The target is a DUF6946 family protein from Intestinibacter bartlettii, or possibly one domain of it. Its site is a patch of helices and loops where aromatic and aliphatic side chains mix with charged ones.

Target sequence: MEYTNIIFYGEPEAVTSLEGRGGGRHHDLLLVQENEVVVGVEAKSDEDFGKFVCKELFGNKDYKELFDSISENKFTRVNSLYNDIYGYDLYKNMELRYQLLTATDGILKEARKANTSKAVLLVLTLKKEGCYTEKKVEANLKDLKNFVDSLGTPLKDGQYNLPGYPDIDFYVEYVEVEV

Starting binder, 76 residues: SSEEALRRLTKLRDAIEEALRRLDNGEDVAIVEAAEFVFSLRAFAHKDGGNTDLKGLYQEVDSLLRQLFARAEAKR

Folding the sequences together gives this model.
Amino acid sequence: MEYTNIIFYGEPEAVTSLEGRGGGRHHDLLLVQENEVVVGVEAKSDEDFGKFVCKELFGNKDYKELFDSISENKFTRVNSLYNDIYGYDLYKNMELRYQLLTATDGILKEARKANTSKAVLLVLTLKKEGCYTEKKVEANLKDLKNFVDSLGTPLKDGQYNLPGYPDIDFYVEYVEVEV
Amino acid sequence: SSEEALRRLTKLRDAIEEALRRLDNGEDVAIVEAAEFVFSLRAFAHKDGGNTDLKGLYQEVDSLLRQLFARAEAKR
């Protein structure tokens, strides 16, 4: 995505709020152009996107423990993310990476704060010879694809208008960079 | 609204019933899918739990979900 005549300010290690108690979401980098766009950058070599939502909420629980396993705080945090991204559909895909949900919601919160009509999740894979495996990169692409698929059918220009942010065009972009 | 709450809870019931039918047909129900149902029922209780007109349906859905868990555990 390119913006001519644009001045961005960068917020490395930016923190956006999560509902409930505890700290917010730590972003690698947020690039903000007031009234235009927010770009949240998630950079990886080949490390994964962290826990699946199911593990974040339930850990490694068996069926008999599932009813009693969700802390109120964990529930509040995750429920808010699902409401923001997917609305009030009561059954949610929990095989999504939690990091991608919190990044998305945080980027869109920043976009609302900055009064922008566009928000971008930019996932960078930084490839340095000898420092990654193609299998792990492919696994990350599968996880990213699963997340993008969960957003449904995009609009004609590849954007999504998420339920919690109906007036913001949300894009997911992926770039591999050789370093 | 009560109509939207009814629609959402009915949709959850139908999904759990379909999962039970899959078990009847020899298919598996993954623990992550069961976790999705638990979360969804908790989310309903959080948003719509004050709706006393839906108490009976809520109890039915809770019972179905507990049946699903017992059967999925036994198959494992």
């Amino acid at each position: 995505m390119e913006y001519t005549n644009i001045i961005f300010y960068g917020e490395p290690e930016a923190v956006t709020s999560l509902e409930g108690r505890g700290g917010g979401r730590h972003h690698d980098l947020l690039l903000v152009q007031e009234n235009e766009v927010v770009v949240g950058v998630e950079a990886k070599s080949d490390e994964d996107f962290g826990k699946f939502v199911c593990k974040e909420l339930f850990g490694n629980k068996d069926y008999k423990e599932l009813f009693d396993s969700i802390s109120e705080n964990k529930f509040t945090r995750v429920n808010s993310l699902y409401n923001d991204i997917y609305g009030y559909d009561l059954y949610k895909n929990m095989e999504l990476r939690y990091q991608l949900l919190t990044a998305t919601d945080g980027i869109l919160k920043e976009a609302r704060k900055a009064n922008t009509s566009k928000a971008v999740l930019l996932v960078l894979t930084l490839k340095k010879e000898g420092c990654y495996t193609e299998k792990k990169v492919e696994a990350n692409l599968k996880d990213l694809k699963n997340f993008v698929d969960s957003l449904g059918t995009p609009l004609k220009d590849g954007q999504y208008n998420l339920p919690g942010y109906p007036d913001i065009d949300f894009y997911v972009e992926y770039v591999e960079v050789e370093v | 609204s009560s109509e939207e709450a009814l629609r959402r809870l009915t949709k959850l019931r139908d999904a759990i019933e379909e999962a039970l039918r899959r078990l009847d047909n020899g298919e598996d129900v993954a623990i992550v899918e069961a976790a999705e149902f638990v979360f969804s029922l908790r989310a309903f209780a959080h948003k719509d739990g004050g709706n006393t007109d839906l108490k009976g349906l809520y109890q039915e859905v809770d019972s179905l979900l507990r049946q699903l868990f017992a059967r999925a555990e036994a198959k494992r």

Every structure here is computed, and each verdict on binding comes from assessing those models, with nothing measured.

The binder's second helix lies across the site, with F39 among target L57, F75, V78 and M94. Its first helix meets the target loop from Y88 to Y91, and its third meets target Y63 and F67. Mutations always refer to the binder, and each trial is compared with the parent sequence, the best design so far.

Trial 1. What does F44N, in the second helix, do?

Result: Predicted binding is about the same. F44 only grazes target L90, and the smaller, polar asparagine only grazes target D89, so there seems to be little direct contact to lose. The parent sequence stays.

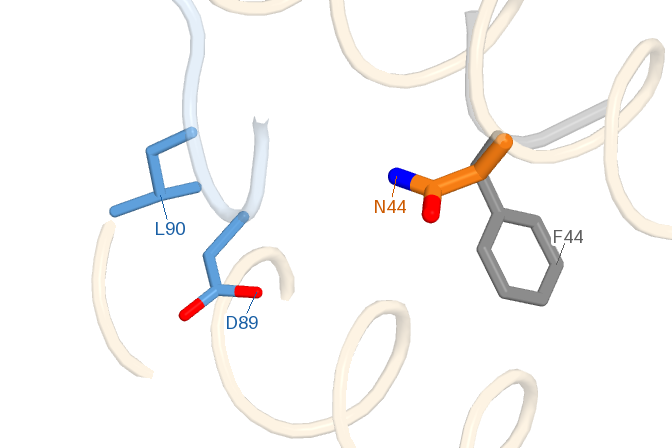
F44N near target D89 and L90, with the old side chain gray, the new one orange and target residues blue. The close-ups each come from a single predicted structure, whose polar contacts are dashed; only those that persist from model to model count as bonds in the text.

Trial 2. How does A72N fare in the third helix?

Result: The model shows essentially no change in binding, and the mutation is dropped. Asparagine rests against target Y63 as alanine does, and its amide finds no hydrogen-bonding partner on the target.

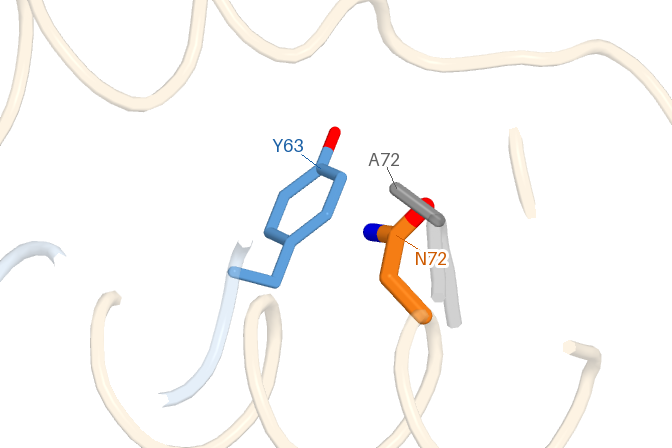
A72N beside target Y63.

Trial 3. What happens with F44W?

Result: Predicted binding is stronger, and F44W enters the parent sequence. The contacts do not explain the gain. The light touch on target L90 disappears, tryptophan makes no lasting contact with the target, and salt bridges from binder K11 to target D89 and from binder R76 to target D62 are lost. The larger ring might act within the binder, but that is conjecture.

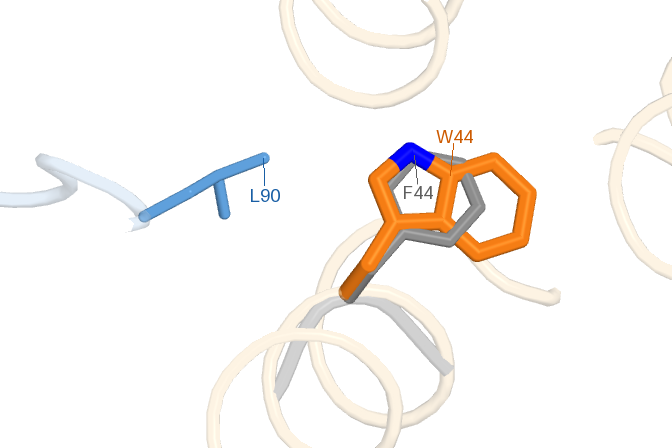
F44W with target L90.

Trial 4. What is the effect of A43S, in the second helix?

Result: Binding is predicted to be much weaker, so alanine stays. Serine keeps alanine's contact with target F75 and adds a hydrogen bond to target N79, while binder W44 gains one to the backbone of target Y88. A plausible inference is that these bonds do not repay the cost of stripping water from a polar group beside an aromatic ring. Serine also favors helices less than alanine does.

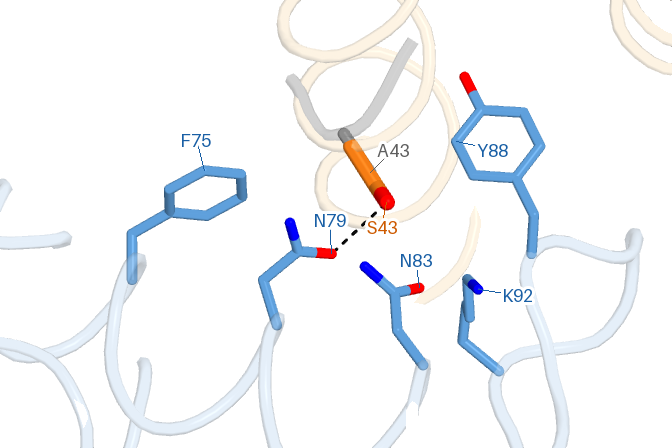
A43S among target F75, N79, N83, Y88 and K92.

Trial 5. What follows from F39V together with A43L?

Result: The pair makes predicted binding far weaker and is discarded. The binder can no longer be placed reliably, so its new contacts are unknown. Valine probably cannot fill the hydrophobic pocket that F39 occupies, and leucine may crowd target F75, but the trial does not separate these effects.

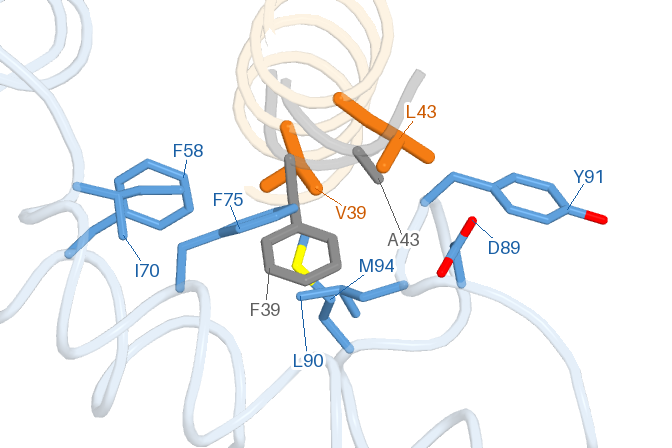
F39V and A43L with target F58, I70, F75, D89, L90, Y91 and M94.

Trial 6. How does R76K, at the binder's C-terminus, compare?

Result: Predicted binding holds level, and the parent sequence is kept. Both side chains are long and positively charged, and both lie against target Y63.

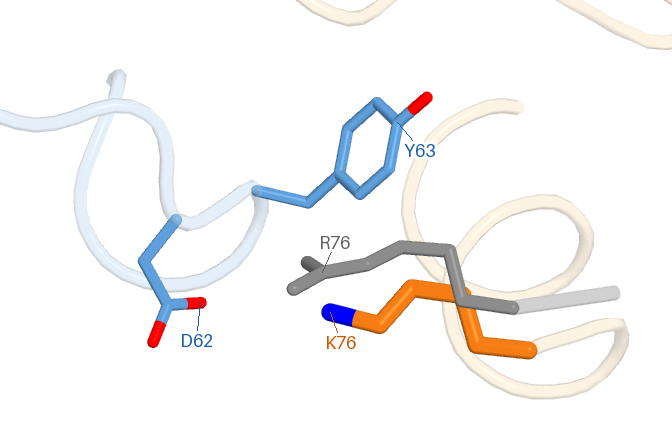
R76K near target D62 and Y63.

Trial 7. What do A43H and F69M do in combination?

Result: Much weaker binding is predicted, and neither is kept. Methionine preserves the contacts of F69 with target Y63, L66 and F67. Histidine still meets target F75 and, like serine, hydrogen bonds to target N79, while binder F39 loses touch with target Y82 and K92. Neither mutation is isolated, but every replacement of A43 has accompanied a large loss, suggesting that the spot suits a small, nonpolar residue.

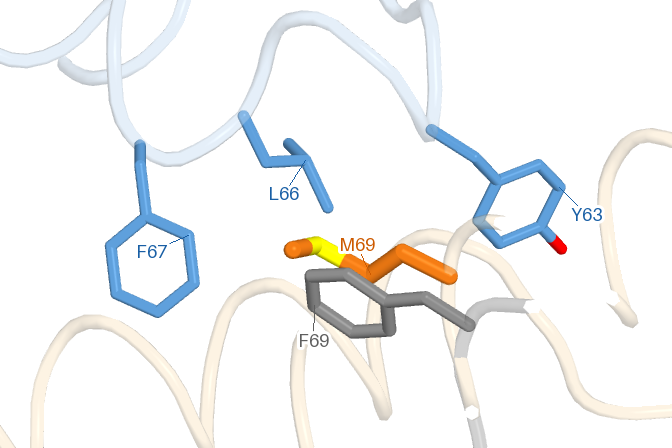
F69M against target Y63, L66 and F67.

Trial 8. What comes of R8N, in the first helix, with A35E, in the second?

Result: Predicted binding becomes far weaker, with no dependable bound arrangement, and the pair is dropped. In the parent sequence R8 only brushes target Y88 and L90, whereas A35 sits against target F58. Forcing a larger, charged side chain against that ring is the likelier cause, though this is an inference.

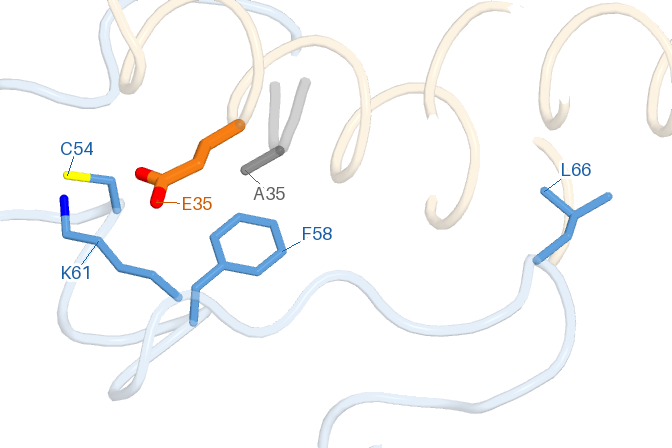
A35E with target C54, F58, K61 and L66.

Trial 9. How do F69L and E73Q, both in the third helix, perform?

Result: They give stronger predicted binding, and both join F44W in the parent sequence. Leucine keeps the hydrophobic contacts with target Y63 and F67 but gives up target L66. Glutamine stays against target Y63 and adds hydrogen bonds to target D62 and the backbone of target K64. A neutral amide plausibly suits the acidic D62 better than glutamate does.

Farther away, binder R7 and K11 gain salt bridges to target D89, while binder F39 and S40 shed some contacts. Neither mutation can be credited alone.

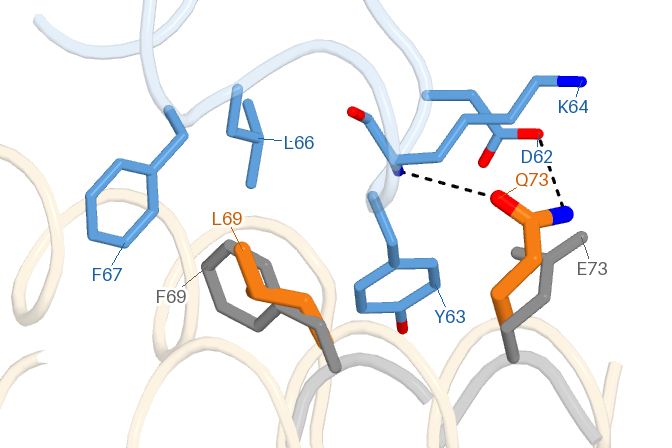
F69L and E73Q with target D62, Y63, K64, L66 and F67.

Trial 10. What about K11R, in the first helix, with I31M, in the second?

Result: There is no appreciable shift in predicted binding, so neither is adopted. Arginine loses lysine's salt bridge and only skims target D89 and L90. Methionine keeps isoleucine's contacts with target D62 and Y63, including the backbone hydrogen bond to Y63, and also reaches target L66. The effects may cancel, or both may be small.

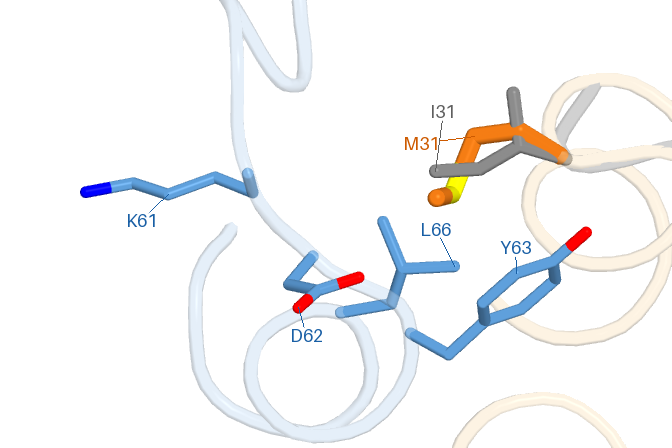
I31M among target K61, D62, Y63 and L66.

Trial 11. What does A15M do in the first helix?

Result: Computed binding stays about where it was, and A15 remains. Alanine hardly reaches target L90, while the longer methionine settles against target Y91. Binder F39 loses its own contact with Y91, so the new packing may be just a trade.

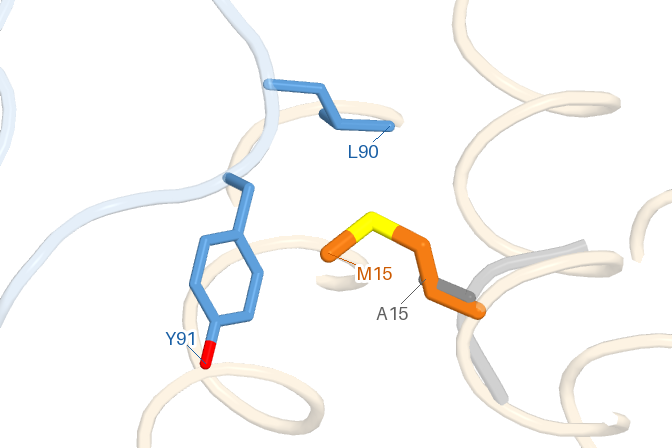
A15M near target L90 and Y91.

Trial 12. How does R76K behave in the present parent sequence?

Result: Predicted binding is again essentially unchanged, and arginine is retained. R76 now forms a salt bridge with target D62 as well as touching target Y63. Lysine does both, so either positive side chain appears to serve.

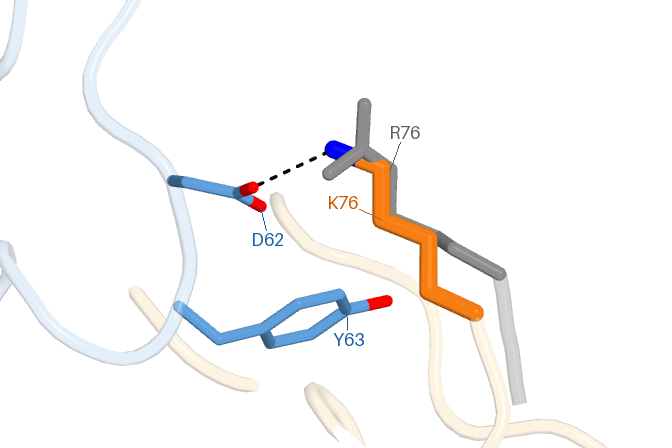
R76K with target D62 and Y63.

Trial 13. What happens when R7N, in the first helix, accompanies A34K, in the second?

Result: The prediction is for much weaker binding, and both are discarded. The model offers no trustworthy placement of the binder. Asparagine cannot form the salt bridge that R7 makes with target D89, and lysine brings bulk and charge where A34 lies against target Y63. Either could contribute.

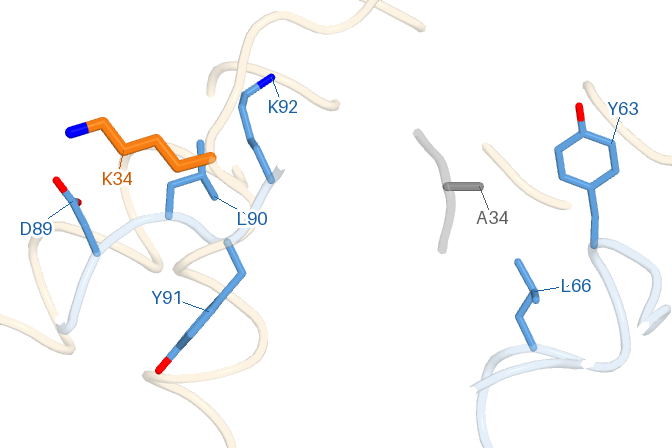
A34K, with the variant laid onto the earlier design's pose, shown with target Y63, L66, D89, L90, Y91 and K92.

Trial 14. What is the effect of R8D?

Result: Reversing the charge leaves predicted binding about the same, and the parent sequence stands. R8 has no persistent target contact here, and aspartate only brushes target Y88 and L90. Binder R7 and K11 both lose their salt bridges to target D89, while binder F39 regains target Y82 and K92. This tolerance points toward A35E as the problem in trial 8, although the substitution and parent sequence differ.

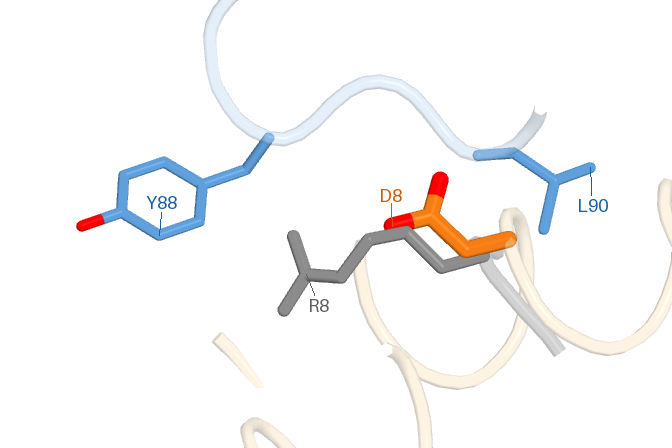
R8D near target Y88 and L90.

Trial 15. How does R7K fare?

Result: It makes no real difference to predicted binding and is not kept. Lysine loses the salt bridge to target D89 and finds no stable replacement. That bridge therefore seems dispensable, which casts suspicion on A34K in trial 13.

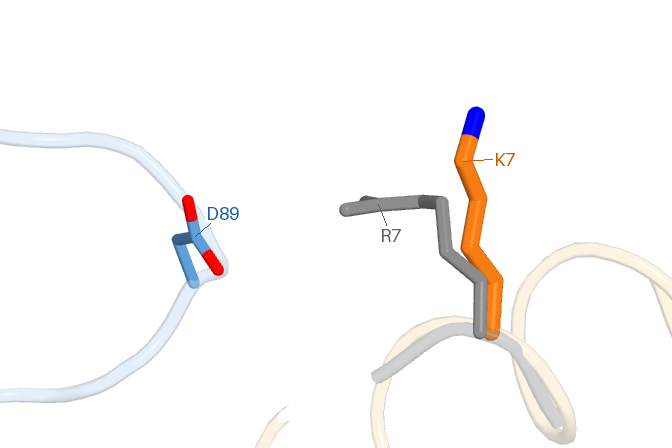
R7K with target D89.

The best design overall carries F44W, F69L and E73Q. Its interface is modelled with confidence, and it is predicted to bind more strongly than the starting binder.

Final sequence: SSEEALRRLTKLRDAIEEALRRLDNGEDVAIVEAAEFVFSLRAWAHKDGGNTDLKGLYQEVDSLLRQLLARAQAKR

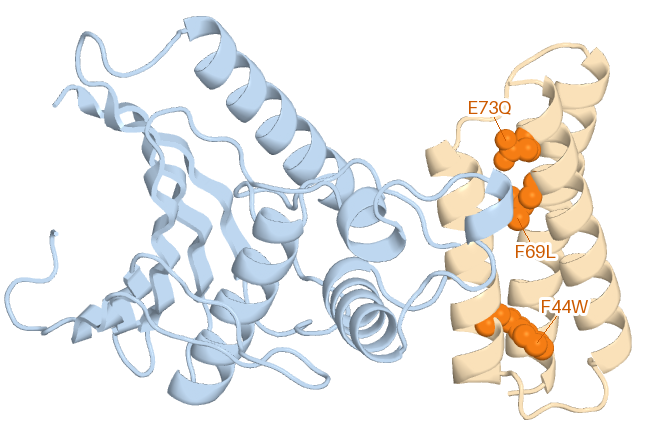
The final complex, with the target pale blue, the binder pale orange and side chains that differ from the start as orange spheres.

The predictions favor a binder whose second helix fits closely against the target's hydrophobic surface. A large aromatic at binder position 39 sits among target L57, F75, V78, Y91 and M94, supported by hydrophobic residues at binder positions 31, 32 and 38. Alanine is favored at binder positions 34, 35 and 43, facing target Y63, F58 and F75 respectively. Bulky, polar or charged replacements there are best avoided, as is shrinking F39, though only A43S was tested alone.

In the third helix, the models favor leucine at 69 against target Y63 and F67, paired with neutral glutamine at 73 beside target D62. Tryptophan at binder position 44 is also favored, for reasons the contacts leave unclear. Binder positions 7, 8, 11, 15, 72 and 76 accept some variation, and the salt bridges to target D89 can be lost with little change in predicted binding.